Biochemist: The target is a GCN5-related N-acetyltransferase from Thermotogota.

Target sequence: METVKLLSEFPITRFVELVNEVFSDYSVPIKWDILSFNLDARENSVSLSDSFVFLKDDKPVGFVVCCIRGTRGRIDAMGVVKSERGTGLAYRILAHALDALRWKKVQTVVLEVLKTESKAVRFYEKNGFRTIRELHSMMREIETFSESEELTVVMADPRWIHQASIEASLNLHRSPNWQREPATLLLSSGRYKYGRVNFRRTQGYLVWGSNQENAFIVDCSPIKVLEVYPDLLDAASKYVCKVENKRYCAIFNVPENDPMYNAALQCGFKVFLTQLEMKLELY

Starting minibinder sequence: METKKEKLIKYLEEKAKDDSELLKAVIEILKESKDINDFVKKYVEYLKEKSWDDEIIFVENDEELYKKLGLEEYAINNEANLLFLIYRVLN

Backbone model:
Amino acid sequence: METVKLLSEFPITRFVELVNEVFSDYSVPIKWDILSFNLDARENSVSLSDSFVFLKDDKPVGFVVCCIRGTRGRIDAMGVVKSERGTGLAYRILAHALDALRWKKVQTVVLEVLKTESKAVRFYEKNGFRTIRELHSMMREIETFSESEELTVVMADPRWIHQASIEASLNLHRSPNWQREPATLLLSSGRYKYGRVNFRRTQGYLVWGSNQENAFIVDCSPIKVLEVYPDLLDAASKYVCKVENKRYCAIFNVPENDPMYNAALQCGFKVFLTQLEMKLELY
Amino acid sequence: METKKEKLIKYLEEKAKDDSELLKAVIEILKESKDINDFVKKYVEYLKEKSWDDEIIFVENDEELYKKLGLEEYAINNEANLLFLIYRVLN
């Protein structure tokens, strides 16, 4: 007997176990825990009451996590357990989520899917999603740690970063993905480090963190001066690797049509993973 | 001088007066925890032992609570995620 529960009314520890089961054979390692999910849900504007767990005979078998920002929606993740693949369950889950989003007056929905996951891409295409751009995850090895006399970093108030990222987007025609929108940068406060930067007498911002393996830049941009972007990223990647004591710097899911992509290529970042951003117009 | 952790515990003890057995357990685990990883491990073990459907839920965001905790930089929305607050005071 198929039943549906709101994620807001479902134990998060059981939900995380379901997600990890669903992704246990995924082509890249994915393992969720309650802390990281909780932080990601806050940062990405997850609506727990518009996210769902599907059960068969009281056993969780599938899920969908939805994000809402006004009339824009995002599917953060969805999937079904192995035994339910090819049964039509994934279609019913997606249909349920889209109906919930329509009820909330969402007009557009985006999601990200690995370019190499051909079955998932076809599934979303059959459901009216179309690819709108590629998102590139990029990595750079920092072989030497030199102090840049041209870069200063001062810890900044998250509200300053929010305003600076809005200005940079307008001035440089940035095209951030959901996870890098000014709203996401603001909501990520308390997890990442936030810096006001001065580089060659121009202002910019830097949001960064690290994990056990790497340093990573969540976002970095000059506010007004596009021409310095590659040299700013060069200095910033060296800075974050030094202060985080890491040899590698990553930038995840950089949109191909954002100025940061070419700036990162120019200063030595290399693509290691590509996702497709897909979009659906809701009517 | 009172730590952020002690201030959060006082706030939660006031909220727990309504016989929230889960919230009382969260308070005791928080008192025993030295870092967020320790807290999460103990909390997950507690939930599995009790076989409860309940989880840490959102508490009403209170700008004065953030101020008391020295976390006013992070008072961005109207609802405080309790696990986020615990993360901040143990981090």

All structures and binding effects here are computational predictions, not experimental measurements.

What does Leu83Ser do in the binder?

Structural biologist: It is predicted to weaken binding greatly. Leu83, in binder helix 5, rests against the target's Ile34, Leu35 and Asn38. Serine gives no reliable pose, but is probably too small and polar to cover that largely hydrophobic patch.

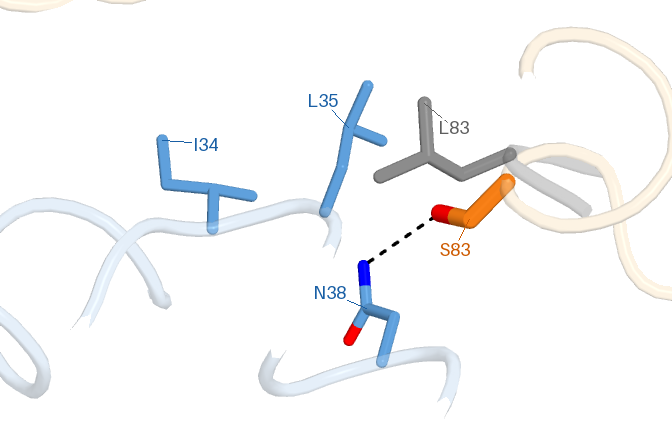
Leu83Ser is shown with the old side chain gray, the new one orange, and target Ile34, Leu35 and Asn38 blue. Only one of the repeated predictions is pictured each time, with dashes for its possible hydrogen bonds; a bond that most other predictions lack is treated as absent in the text.

Biochemist: And Tyr74Thr?

Structural biologist: Predicted binding is weaker. This loop tyrosine lies against target Ser189 and Gly190, while its backbone hydrogen-bonds to target Arg42. The candidate's placement is uncertain; threonine may lack the ring's reach.

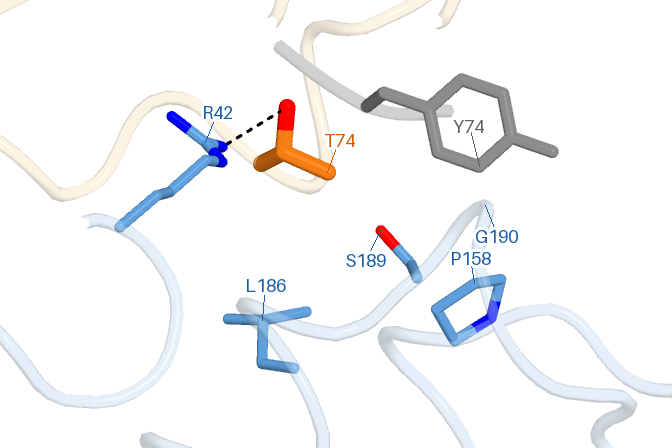
Tyr74Thr is shown with target residues including Arg42, Ser189 and Gly190.

Biochemist: What about Tyr43Asn, in helix 3?

Structural biologist: That candidate is predicted to bind much worse. Tyrosine covers target Ile34, which a short, polar asparagine presumably cannot do, though there is no dependable pose to check.

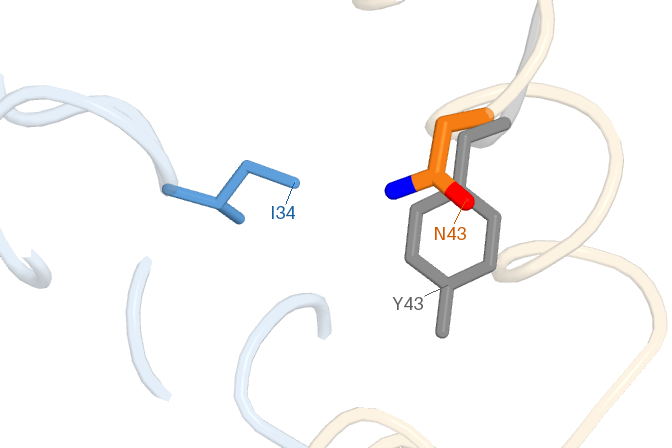
Tyr43Asn is overlaid on the earlier pose beside target Ile34.

Biochemist: How does Glu55Phe fare?

Structural biologist: It is inferior by the score. This loop glutamate nestles against target Pro11, Ile12 and Thr13, hydrogen-bonding to the Ile12 and Thr13 backbone and the Thr13 side chain. The new arrangement is uncertain, but a phenyl ring cannot supply those bonds.

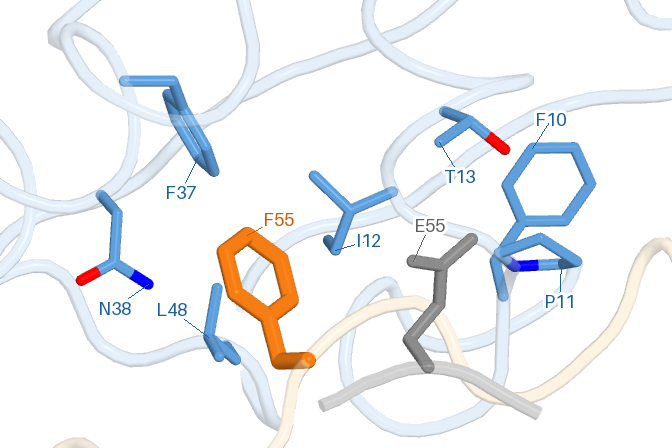
Glu55Phe is overlaid on the earlier pose near target Pro11, Ile12 and Thr13.

Biochemist: And Glu55Val?

Structural biologist: Predicted binding is far weaker, again without a trustworthy pose. Since both hydrophobic replacements fall behind, glutamate's polar contacts probably matter here.

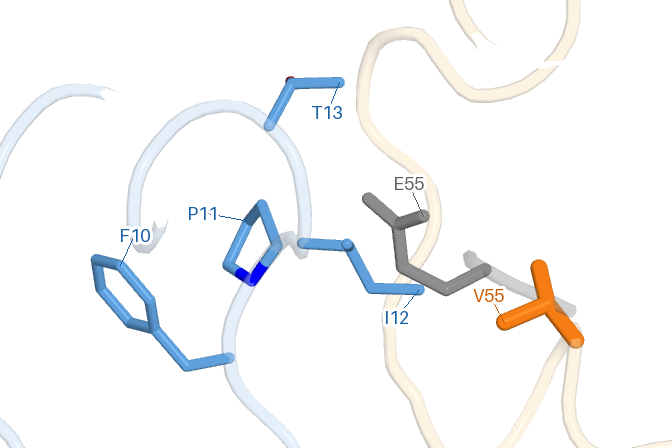
Glu55Val is shown with target Phe10, Pro11, Ile12 and Thr13.

Biochemist: What happens with Asn81Gly, Phe84Leu and Arg88Gly together?

Structural biologist: They are predicted to impair binding severely. Loop residue Asn81 hydrogen-bonds to target Asn38. In helix 5, Phe84 meets target Arg42 and Gly190, and Arg88 hydrogen-bonds to that glycine's backbone. The new glycines might loosen the binder, but the pose is unresolved and no single substitution can be blamed.

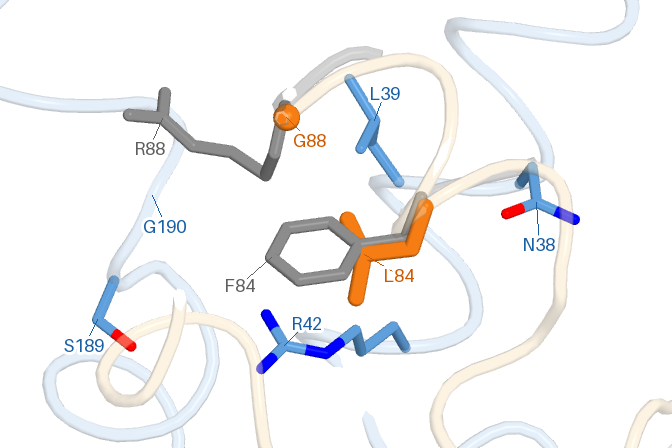
Phe84Leu and Arg88Gly are overlaid on the earlier pose near target Leu39, Arg42 and Gly190.

Biochemist: What does Val44Thr do?

Structural biologist: It is predicted to improve binding, so this candidate replaces the start as the current lead. Valine in helix 3 sits against target Ile34; the similarly shaped but more polar threonine only grazes target Thr13 and Ile34. Binder Glu55 also loses its hydrogen bond to the Thr13 side chain. These contacts don't explain the gain.

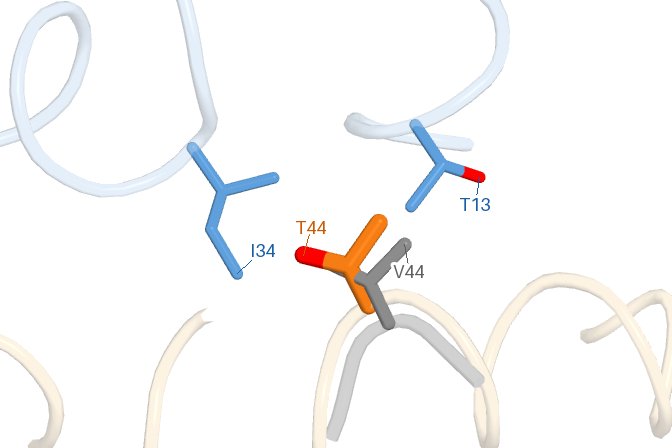
Val44Thr is shown with target Thr13 and Ile34.

Biochemist: And adding Glu72Gln?

Structural biologist: Predicted binding is essentially unchanged, and Glu72 stays. Either loop residue only brushes target Arg159, suggesting that this charge contributes little.

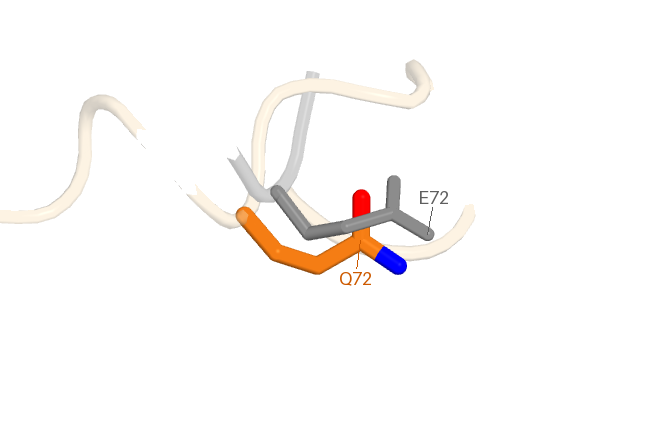
Glu72Gln is shown with no target residue close enough to draw.

Biochemist: How about Lys48Ser?

Structural biologist: It is far inferior to the current lead by the score. Lys48, in helix 3, forms a salt bridge with target Glu17. The candidate cannot be placed reliably, but serine has neither the charge nor the length for that pairing, a likely reason for the drop.

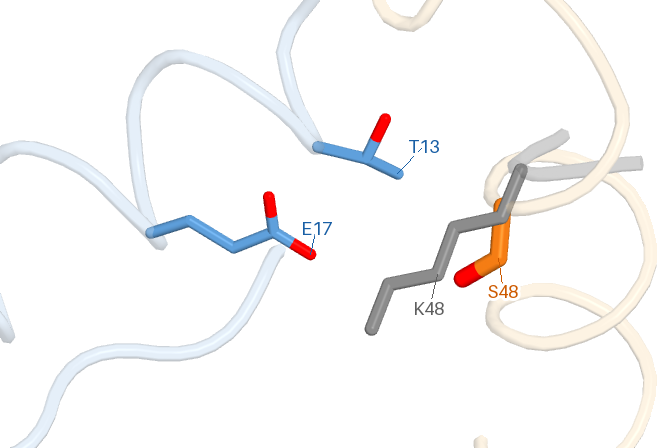
Lys48Ser is overlaid on the earlier pose with target Thr13 and Glu17.

Biochemist: What comes of Tyr87Met?

Structural biologist: Predicted binding is much weaker. In the current lead, this helix 5 tyrosine leans on target Leu35. Flexible methionine may be a poor substitute for a broad, rigid ring, though its own contacts are uncertain.

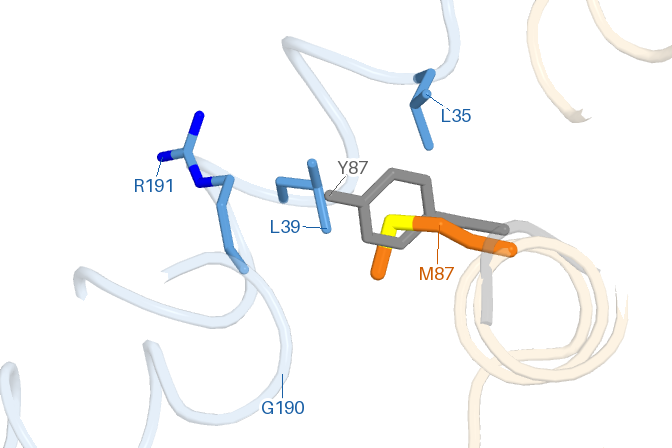
Tyr87Met is shown with target Leu35, Leu39, Gly190 and Arg191.

Biochemist: And Thr44Ser, Glu55Ser and Phe58Tyr combined?

Structural biologist: The combination is predicted to bind worse. Position 44 keeps its marginal contacts. Ser55 only skims target Ile12, where glutamate bonded to the backbone and touched neighboring Pro11. Loop position 58 trades a faint contact with target Leu48 for one with Arg42.

The binder also shifts. Its Ser51 and Trp52 engage the target's Ser8 to Phe10 stretch, but it loses the Lys48 salt bridge and the packing of Leu47 and Leu83 against target Thr13 and Ile34, respectively. Those losses may outweigh the gains.

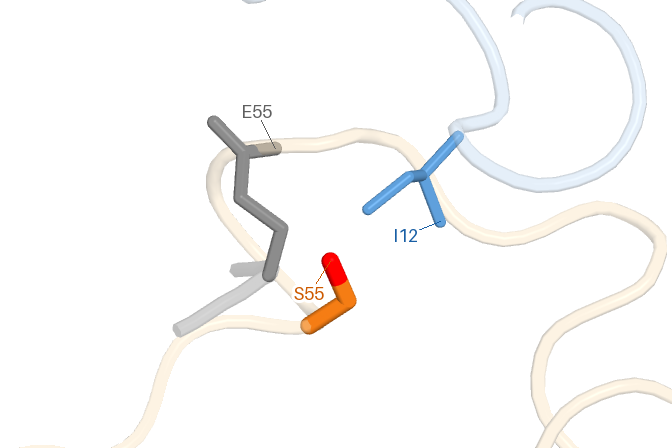
Glu55Ser is shown near target Ile12, with the old binder overlaid on the new pose.

Biochemist: What about Arg88Leu?

Structural biologist: It is predicted to strengthen binding, and joins Thr44 in the current lead. Leucine gives up arginine's hydrogen bond to target Gly190 but still rests against it. Binder Glu55 regains its packing and hydrogen bond with target Thr13, and binder Phe84 gains contact with target Leu39. Leucine suits a helix and may help the surrounding interface settle.

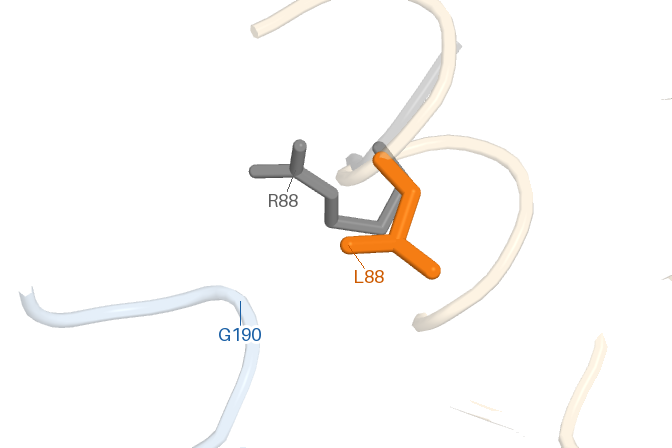
Arg88Leu is shown beside target Gly190.

Biochemist: How do Asp54Ala, Ile57Met and Tyr74His fare together?

Structural biologist: Predicted binding is stronger, and all three loop substitutions enter the current lead. Neither Asp54 nor Ile57 has a consistent target contact beforehand. Now Ala54 tucks against target Leu7 and Ile12 and forms a backbone hydrogen bond with Phe10, while Met57 reaches target Ile12 and Asn38. Where tyrosine simply lay against target Ser189 and Gly190, His74 hydrogen-bonds to both, and its backbone bonds to target Arg42.

Nearby, binder Leu47 moves from target Thr13 to Ile12, and binder Trp52 pairs backbones with Ile12, although Glu55 loses some of its contacts. Better hydrophobic coverage and new hydrogen bonds could both help, but the substitutions' effects cannot be separated.

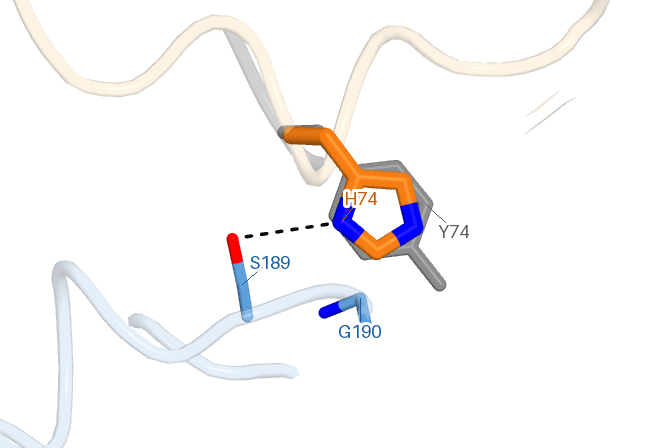
Tyr74His is shown with target Ser189 and Gly190.

Biochemist: What about Thr44Glu, Ile76Ser and Tyr87Met?

Structural biologist: This set is predicted to weaken binding. Glu44 gains closer contact with target Ile34 and a hydrogen bond to its backbone. However, Ser76 loses isoleucine's hydrophobic contact with target Leu186. Met87 still meets target Leu35, Leu39 and Gly190, but lacks tyrosine's Arg191 contact and hydrogen bond to Gly190. The backbones of binder Glu73 and Ala75 also release target Arg159, so a loosened loop may contribute.

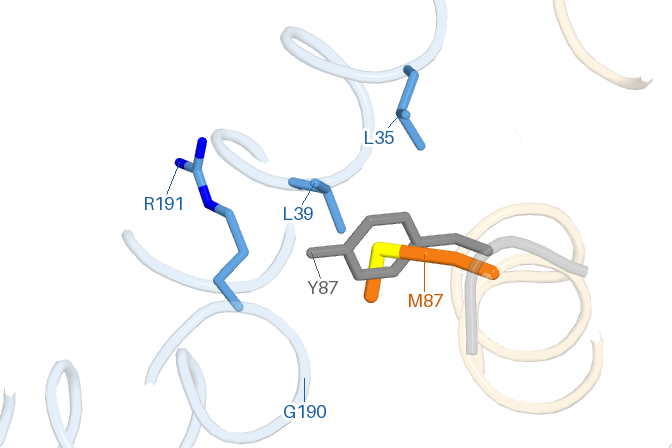
Tyr87Met is shown among target Leu35, Leu39, Gly190 and Arg191.

Biochemist: And Ala54Ser, Phe58Trp and Leu83Phe?

Structural biologist: That candidate is predicted to bind far worse. Phe83 keeps leucine's partners, but Ser54 loses alanine's hold on target Leu7, Phe10 and Ile12, and Trp58 loses phenylalanine's contact with target Leu48. The backbone bond between binder Trp52 and target Ile12 disappears too. Added polarity at 54 or bulk at 58 may dislodge the loop, though Phe83 cannot be cleared.

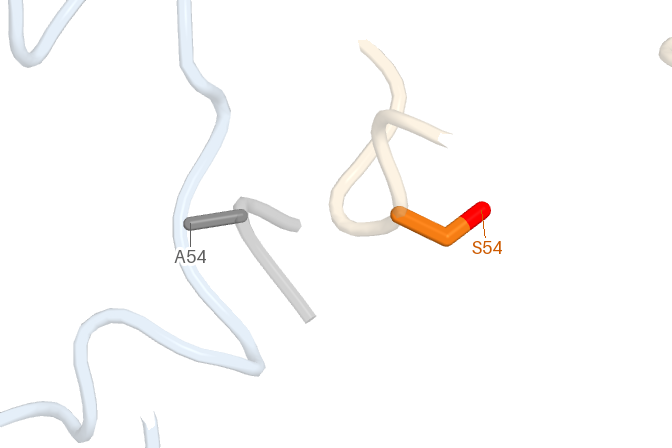
Ala54Ser is shown with the old binder overlaid on the new pose and no target residue near enough to draw.

Biochemist: What does Phe84Leu do alone?

Structural biologist: It is predicted to impair binding greatly. Leucine still touches target Arg42 but no longer reaches Leu39, and binder Glu73 loses its backbone bond to target Arg159. The larger ring appears necessary to span Leu39 and Arg42.

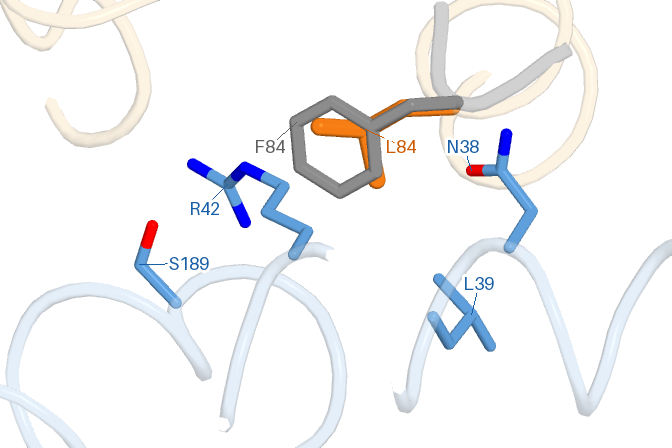
Phe84Leu is shown with target Asn38, Leu39, Arg42 and Ser189.

Biochemist: Which design ranks highest overall?

Structural biologist: The one carrying Val44Thr, Asp54Ala, Ile57Met, Tyr74His and Arg88Leu. It is predicted to bind far better than the start, with a confidently modelled interface.

Its sequence is: METKKEKLIKYLEEKAKDDSELLKAVIEILKESKDINDFVKKYTEYLKEKSWDAEIMFVENDEELYKKLGLEEHAINNEANLLFLIYLVLN

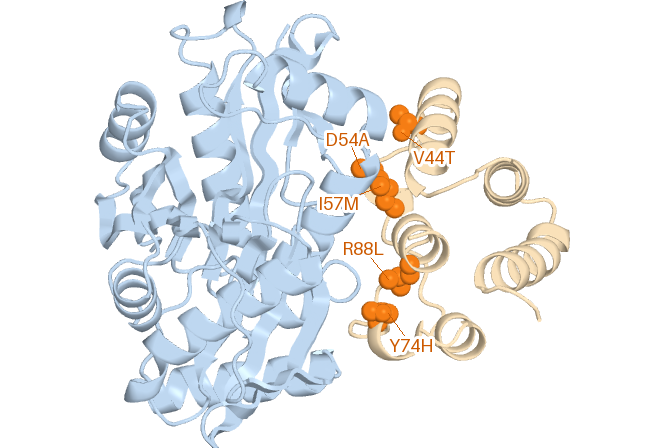
The whole complex shows the target in pale blue, the binder in pale orange, and side chains that differ from the start as orange spheres.

Biochemist: What does this target want from a binder?

Structural biologist: The predictions favor large hydrophobic or aromatic side chains along the target helix bearing Ile34, Leu35 and Leu39, supplied by binder Tyr43, Leu83, Phe84 and Tyr87. They also favor a long, positive side chain at 48 facing target Glu17, glutamate over hydrophobic residues at 55, threonine over valine at 44, and leucine over arginine at 88.

Support for other loop positions comes from combined substitutions: Ala54 and Met57 around target Ile12, a hydrogen-bonding His74 beside target Ser189, and Ile76 against target Leu186. The predictions argue against putting small polar residues at 43, 48, 74 or 83, and against replacing the rings at 84 and 87, even with hydrophobic leucine and methionine, respectively.